Researcher: The target is a DUF86 domain-containing protein from Hyphomicrobiales, with this sequence: MMRRNPLVAVFDIETAIAGIVESTKDKTFAAFHSDWLLRHGVQRGIEIISEAARRLPPEVLAFHPDIPWPKIRAVGNILRHEYQSVSDEIIWSVVQNDLPELRRVMAEIRVRLEAGLE

The starting design is a 73-residue minibinder: SPARRRRLRTLFDALAYVSWALDQRQERGISGPDTRELEEIKRDAFRMFRNGASDEATERLAERADAALERVQ

Predicted starting complex, target first:
């Protein structure tokens, strides 16, 4: 059986990261903080990443054991539970400090999964 | 401030790992003192998030979380 399920999750994660990065590049925290639509779009994008990461099987996560997969898989629920009090500084920190590394790792995972398709 | 950002990030990281552990234990039907401690840590982390916390309190919470997570591995 082809391993199409993990590639769908990888695609969803990559698509969400790309959208967040494009929407936030060249922006300051102040611009982000004052833009209601951008804040909610970024938050939803992170939730999508978190939900999709829950669909990655353990053998795929094992390709990159240094990545904090438990944290990534949990973050969506944290954001949903605290939507009124979620610190924009935390969301911004995820975008600036976490997503670039995750994007690189997801591309590596995609290449490995695609190389395994025959 | 840089110090505030570090404290918020420390709280966020602790909250994320504790929340994941609680989700796993819920899926497995595991309860008891270790689950209660994780729940208390989660509650305390959210409170510190909303109300602020000192560097010392933040580090103590992170240490509590690390110890509790190690016990349930």
């Amino acid at each position: 059986m082809m391993r199409r399920n993990p590639l769908v999750a990888v695609f969803d994660i990559e698509t969400a990261i790309a959208g967040i990065v494009e929407s936030t590049k060249d922006k300051t925290f102040a611009a982000f903080h004052s833009d209601w639509l951008l804040r909610h779009g970024v938050q939803r994008g992170i939730e999508i990443i978190s939900e999709a990461a829950r669909r990655l099987p353990p053998e795929v996560l094992a390709f990159h054991p240094d990545i904090p997969w438990p944290k990534i898989r949990a973050v969506g629920n944290i954001l949903r539970h605290e939507y009124q009090s979620v610190s924009d500084e935390i969301i911004w920190s995820v975008v600036q400090n976490d997503l670039p590394e995750l994007r690189r790792v997801m591309a590596e995972i995609r290449v490995r999964l695609e190389a395994g398709l025959e | 401030s840089p110090a505030r950002r570090r404290r918020l990030r420390t709280l966020f990281d602790a909250l994320a790992y504790v929340s994941w552990a609680l989700d796993q234990r819920q899926e497995r039907g595991i309860s008891g003192p270790d689950t209660r401690e994780l729940e208390e840590i989660k509650r305390d982390a959210f409170r510190m998030f909303r109300n602020g916390a000192s560097d010392e309190a933040t580090e103590r919470l992170a240490e509590r979380a690390d110890a509790a997570l190690e016990r349930v591995q």

How does it sit on the target?

Modeller: The structures and binding changes here all come from computation, not measurement. The binder's first helix makes most of the contacts. Its R4, L8, R9 and F12 lie by the target helix bearing E89, I90, S93 and D98. Further along, D13, A16, Y17 and W20 gather around target P70 and K71, and D23 pairs with target R54. The second helix contributes F46 and F49.

Researcher: Taking that as the baseline, what does R5→L do? This first-helix arginine only grazes target E89.

Modeller: The predicted effect is positive, and this design becomes the baseline. Leucine packs against E89, probably covering the carbon portion of the glutamate more steadily than the flexible arginine does.

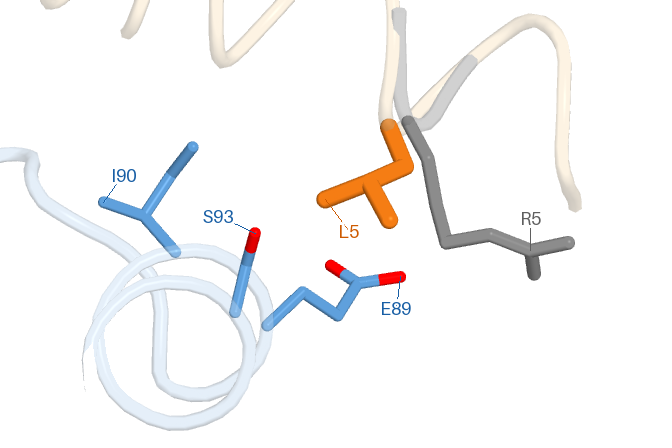
R5→L beside target E89, I90 and S93, with the old side chain gray, the new one orange and target residues blue. In every panel, a dashed line is a polar contact in that particular model; the text goes by what most predictions agree on, which may be fewer bonds.

Researcher: On the second helix, F49 now rests against target S85. What about F49→M?

Modeller: It scores far above the baseline and is carried forward. Methionine only brushes target S85 and V86, while binder D23 regains a salt bridge to target R54 that is absent in the preceding design. A flexible side chain may let the binder settle better, though the local contacts hardly explain so large a gain.

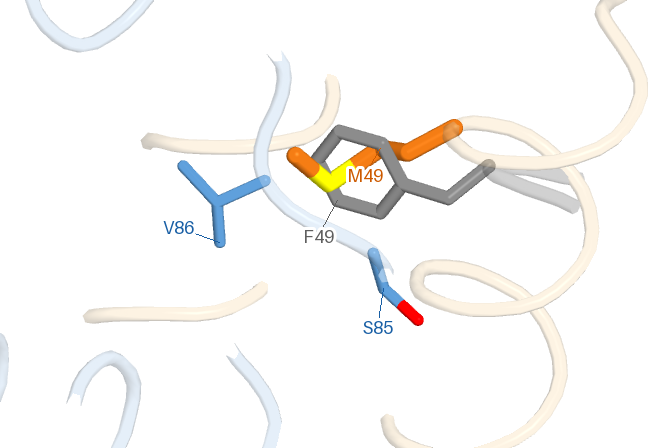
F49→M with target S85 and V86.

Researcher: Binder R9 touches target I90, hydrogen-bonds to S93 and forms a salt bridge with D98, but sits near the like-charged K71. How does R9→Q fare?

Modeller: It scores below the baseline, so arginine stays. Glutamine keeps the I90 and S93 contacts but has no charge to pair with D98. That salt bridge seems to outweigh any repulsion from K71.

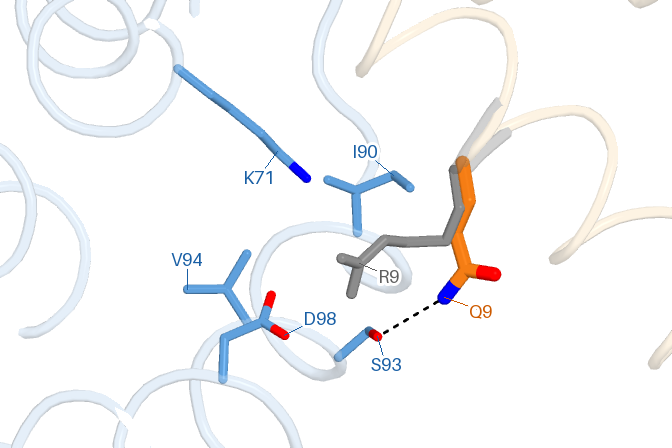
R9→Q among target K71, I90, S93, V94 and D98.

Researcher: Consider W20→Y/D23→Q/M49→V. The tryptophan spans target R54, P70, R73 and A74, the aspartate pairs with R54, and the methionine skims S85 and V86.

Modeller: The predicted effect is strongly negative. Y20 reaches only P70, Q23 has a hydrogen bond to R54 in place of the salt bridge, and V49 just brushes V86. Binder K42 gains a salt bridge to target E82. The smaller ring and lost charge are plausible causes, but their shares cannot be separated.

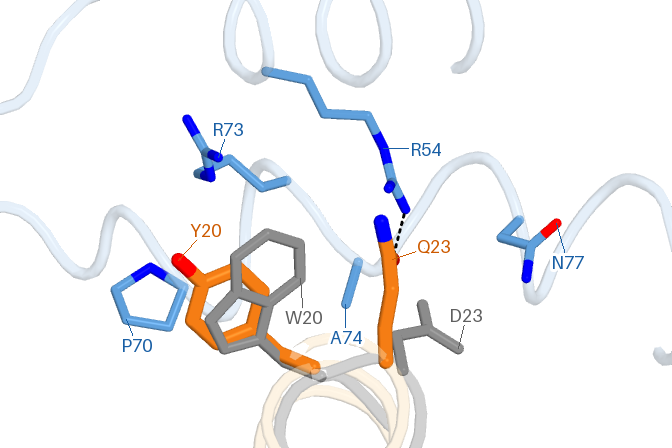
W20→Y/D23→Q with target R54, P70, R73, A74 and N77.

Researcher: What happens with L8→V, where the first-helix leucine lies against target I90?

Modeller: That design falls far below the baseline. It has no reliably predicted placement on the target, so there are no new contacts to interpret. Valine branches close to the backbone and suits helices less well than leucine, but that is only a possible cause.

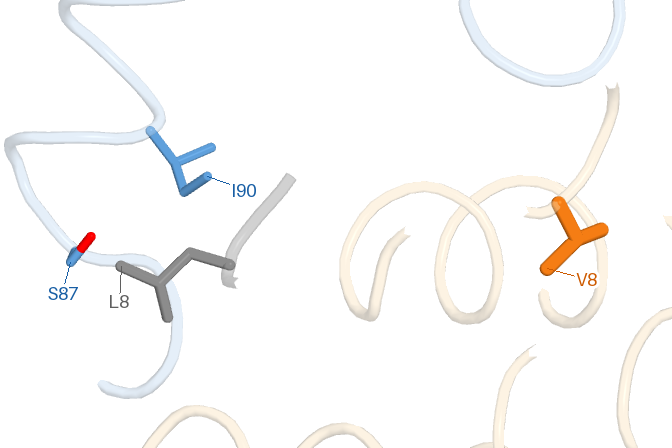
L8→V laid onto the earlier design's pose, with target S87 and I90.

Researcher: And D23→E alone? The aspartate has that salt bridge to target R54.

Modeller: This scores above the baseline and replaces it. Glutamate keeps the bridge and adds a hydrogen bond to target N77. Its extra methylene probably lets the same negative charge reach both partners.

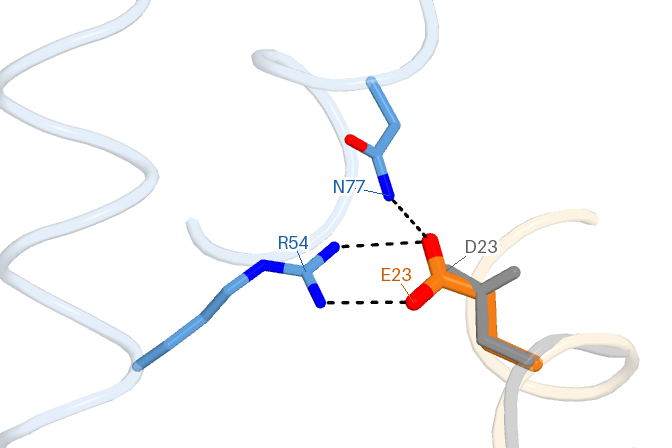
D23→E with target R54 and N77.

Researcher: How about R4→E/S19→G/F46→H? In the baseline, R4 pairs with target E89, S19 touches I78, and F46 lies across I78, E82 and S85.

Modeller: Together they have a large negative predicted effect. Neither E4 nor G19 holds a steady contact. H46 keeps E82 and S85, hydrogen-bonding to the latter, but loses I78. Charge reversal near E89, a helix loosened by glycine and reduced nonpolar packing could each contribute.

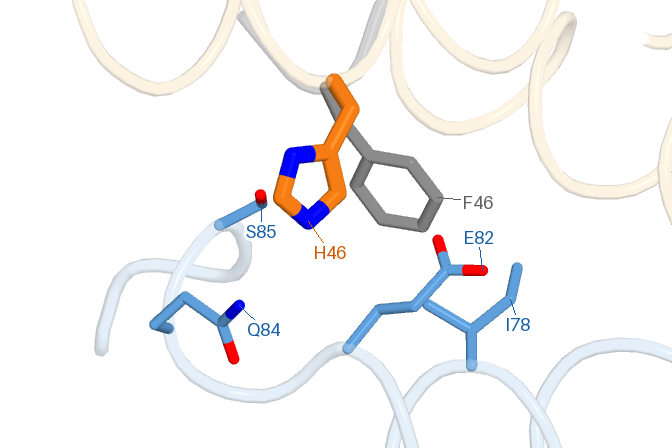
F46→H with target I78, E82, Q84 and S85.

Researcher: A16→L/Y17→W/W20→L changes the middle of the first helix. A16 touches target K71, Y17 meets P70 and K71, and W20 covers R54, P70, R73 and A74. What is predicted?

Modeller: It scores far below the baseline. L16 adds contacts with target A74 and V75, and W17 keeps the tyrosine's partners, but L20 retains only P70. Losing the broad ring at position 20 may be costly, or the two enlarged residues may crowd the interface.

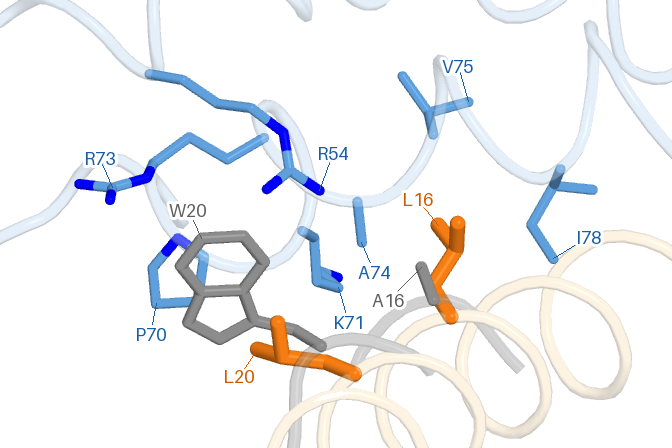
A16→L/W20→L with target R54, P70, K71, R73, A74, V75 and I78.

Researcher: Binder L15 leans on target I78. What does L15→F do?

Modeller: Its predicted effect is negative. Phenylalanine keeps I78 and reaches target S85, and binder K42 pairs with target E82, but binder F46 loses its packing against I78 and E82. The new ring appears to compete with F46 for the same patch.

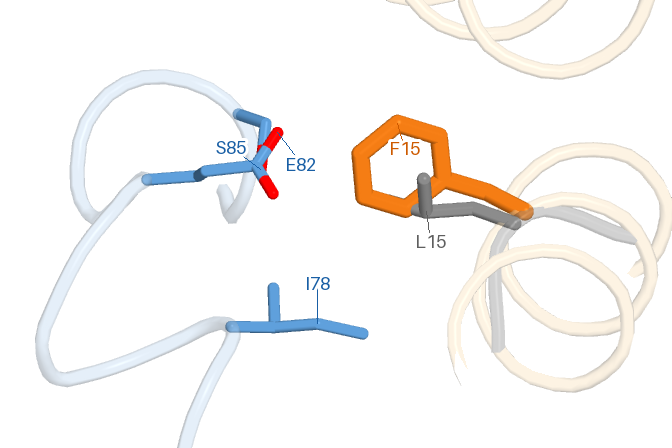
L15→F with target I78, E82 and S85.

Researcher: Take L8→G/L15→A/Y17→F. L8 rests on target I90, L15 on I78, and Y17 on P70 and K71.

Modeller: The design scores above the baseline, and all three swaps carry forward. G8 and A15 only graze their partners, while F17 adds target P68. Binder L5 gains packing with target I90 and M49 with S85, though S19 loses I78. Smaller side chains may let the helix reseat, and phenylalanine may suit the nonpolar prolines, but no single swap can be credited. The contacts do not explain why position 8 accepts glycine here when valine alone fares so poorly.

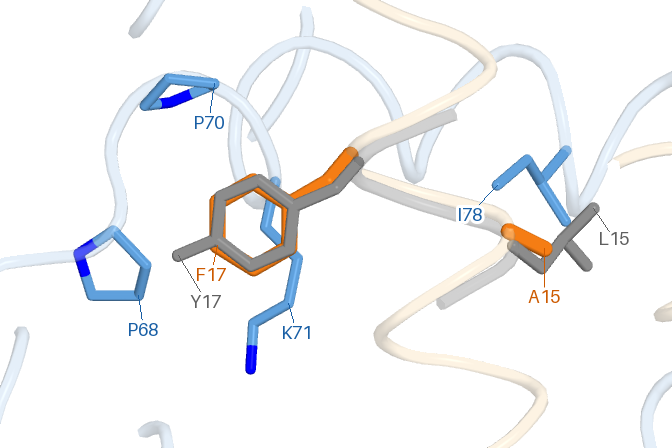
L15→A/Y17→F with target P68, P70, K71 and I78.

Researcher: What about L5→P/R9→K/R50→L? L5 now covers target E89 and I90, R9 bonds with S93 and D98, and second-helix R50 hydrogen-bonds to S85.

Modeller: The predicted effect is negative, and large. P5 and K9 have no stable target contacts, and L50 merely skims target Q84 and S85. Proline may distort the helix, lysine may lack arginine's reach, and leucine's side chain cannot hydrogen-bond. Any of these could matter.

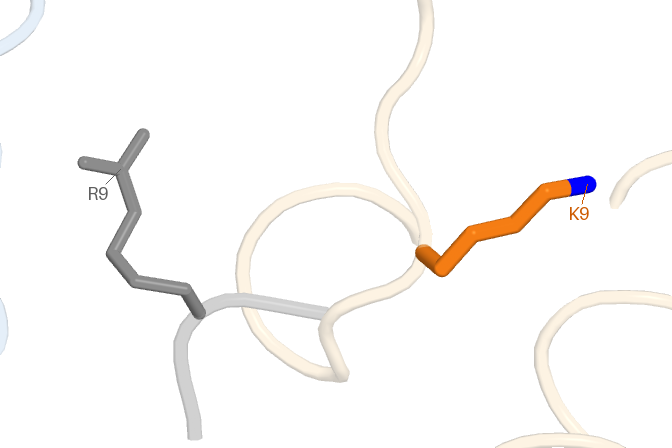
R9→K, with the old binder laid onto the new pose and no target residue near enough to draw.

Researcher: F46→Q/E56→A/T58→V changes the ring lying on target I78, E82 and S85, plus two third-helix residues with no steady target contact. Where does it land?

Modeller: Below the baseline. Q46 keeps only E82, and binder M49 loses target V86. A56 and V58 remain out of contact, so reduced packing at position 46 is the likeliest cause, although effects on the binder's fold cannot be excluded.

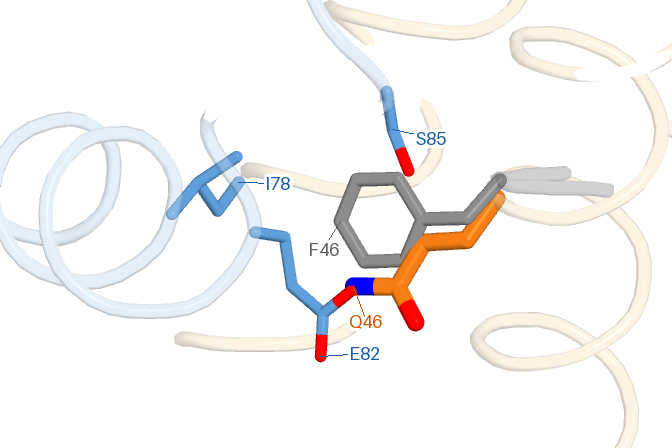
F46→Q with target I78, E82 and S85.

Researcher: And A15→S, where alanine lightly touches target I78?

Modeller: The predicted effect is neutral, and the baseline keeps alanine. Serine makes the same glancing contact, suggesting that a small side chain fits here with or without a hydroxyl.

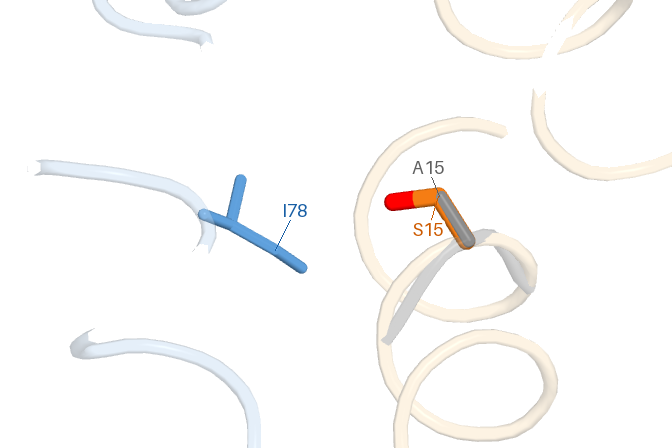
A15→S beside target I78.

Researcher: What does L5→P do by itself? The leucine sits against target E89 and I90.

Modeller: It scores below the baseline. Proline holds no steady contact, and binder R9 loses its bonds to target S93 and D98, although F12 gains target K71. Proline lacks the backbone hydrogen used in helical bonding, so it probably disturbs this end of the helix, including R9 one turn away.

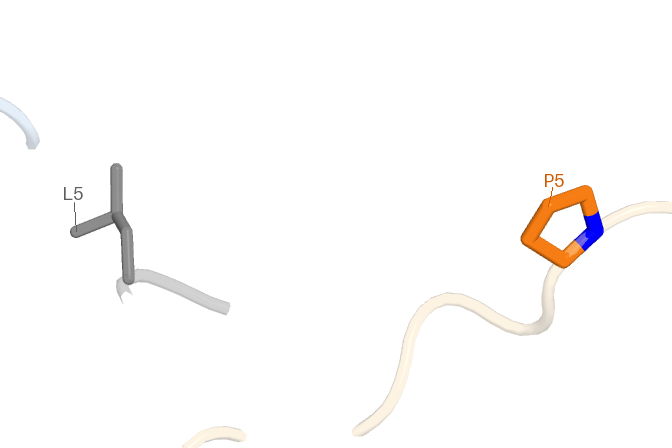
L5→P, with the old binder laid onto the new pose and no target residue within drawing range.

Researcher: How does D13→E/F17→M/F46→N compare? D13 forms a salt bridge with target K71, F17 covers P68, P70 and K71, and F46 covers I78, E82 and S85.

Modeller: It comes out far below the baseline. E13 preserves the bridge, but M17 loses P68, and N46 loses I78 while hydrogen-bonding to E82. Nearby packing shifts too: binder F12 and A15 settle onto target I78, and W20 leaves P70. Removing two aromatic rings is a plausible cause, though the swaps are not separated here.

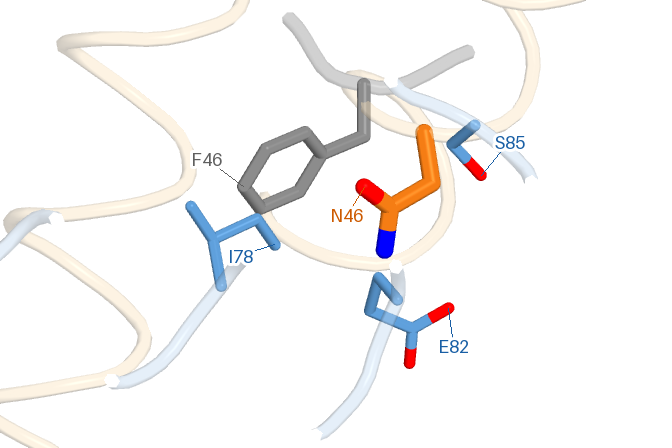
F46→N with target I78, E82 and S85.

Researcher: What about L5→I, again replacing the leucine on target E89 and I90?

Modeller: It scores about level with the baseline, so leucine stays. Isoleucine packs against E89 alone, suggesting that a similar nonpolar side chain can serve without the I90 contact.

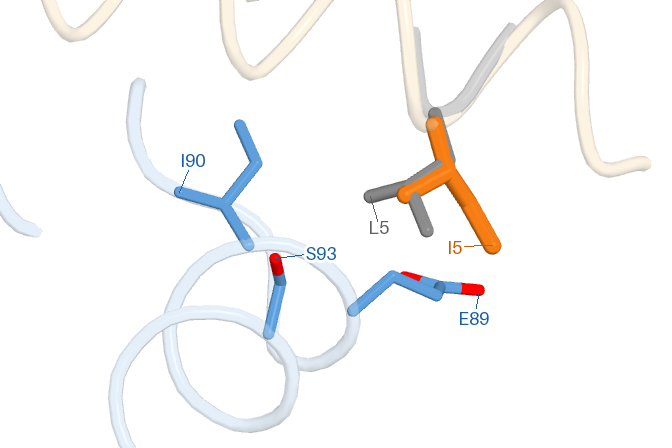
L5→I with target E89, I90 and S93.

Researcher: And R9→H? The arginine, still near target K71, packs against and hydrogen-bonds to S93 and pairs with D98.

Modeller: The predicted effect is negative. Histidine keeps the S93 hydrogen bond but loses the D98 bridge. Binder F12 gains target K71 and R50 pairs with target E82, apparently without compensating. As with glutamine, the likely shortfall is the lack of a long, positively charged side chain.

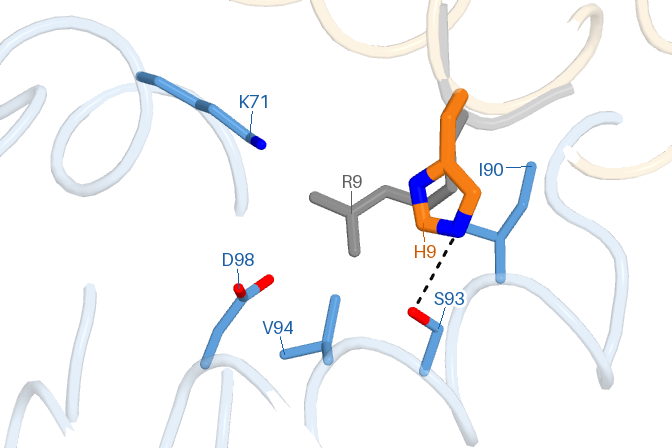
R9→H among target K71, I90, S93, V94 and D98.

Researcher: Which design is best overall?

Modeller: The one carrying R5→L/L8→G/L15→A/Y17→F/D23→E/F49→M. It scores far above the start, and its interface is predicted with confidence.

Its sequence is: SPARLRRGRTLFDAAAFVSWALEQRQERGISGPDTRELEEIKRDAFRMMRNGASDEATERLAERADAALERVQ

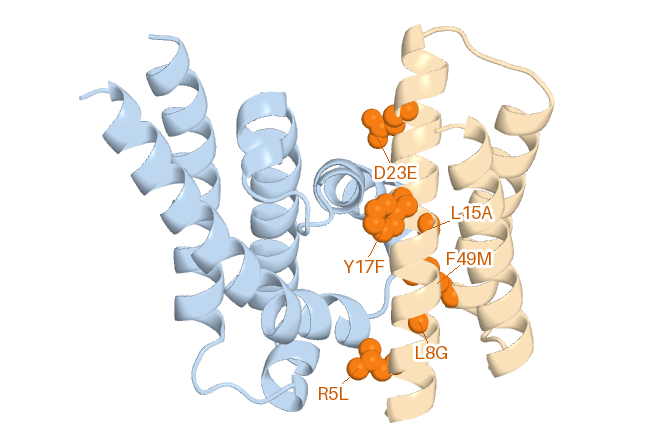
The whole final complex, with the target pale blue, the binder pale orange and side chains that differ from the start as orange spheres.

Researcher: So what does this target want from a binder?

Modeller: The predictions favor a helix that combines nonpolar packing with well-placed charges. Binder R9 reaches target S93 and D98, D13 pairs with target K71, and E23 meets both target R54 and N77. Leucine or isoleucine suits binder position 5, beside target E89.

Aromatic binder residues supply much of the modelled packing: F12 on target V75, V86 and I90, F17 on P68, P70 and K71, W20 on R54, P70 and R73, and F46 on I78, E82 and S85. Their individual importance is less certain, since F12 is never varied and the others change only in combinations. On the second helix, methionine is strongly favored over phenylalanine at position 49, next to R50 and its hydrogen bond to target S85. A small residue suffices at binder position 15.

In the binder, the predictions argue against proline at 5, valine at 8, glutamine or histidine at 9, and phenylalanine at 15. They also disfavor every combination here that shrinks W20 or makes F46 polar.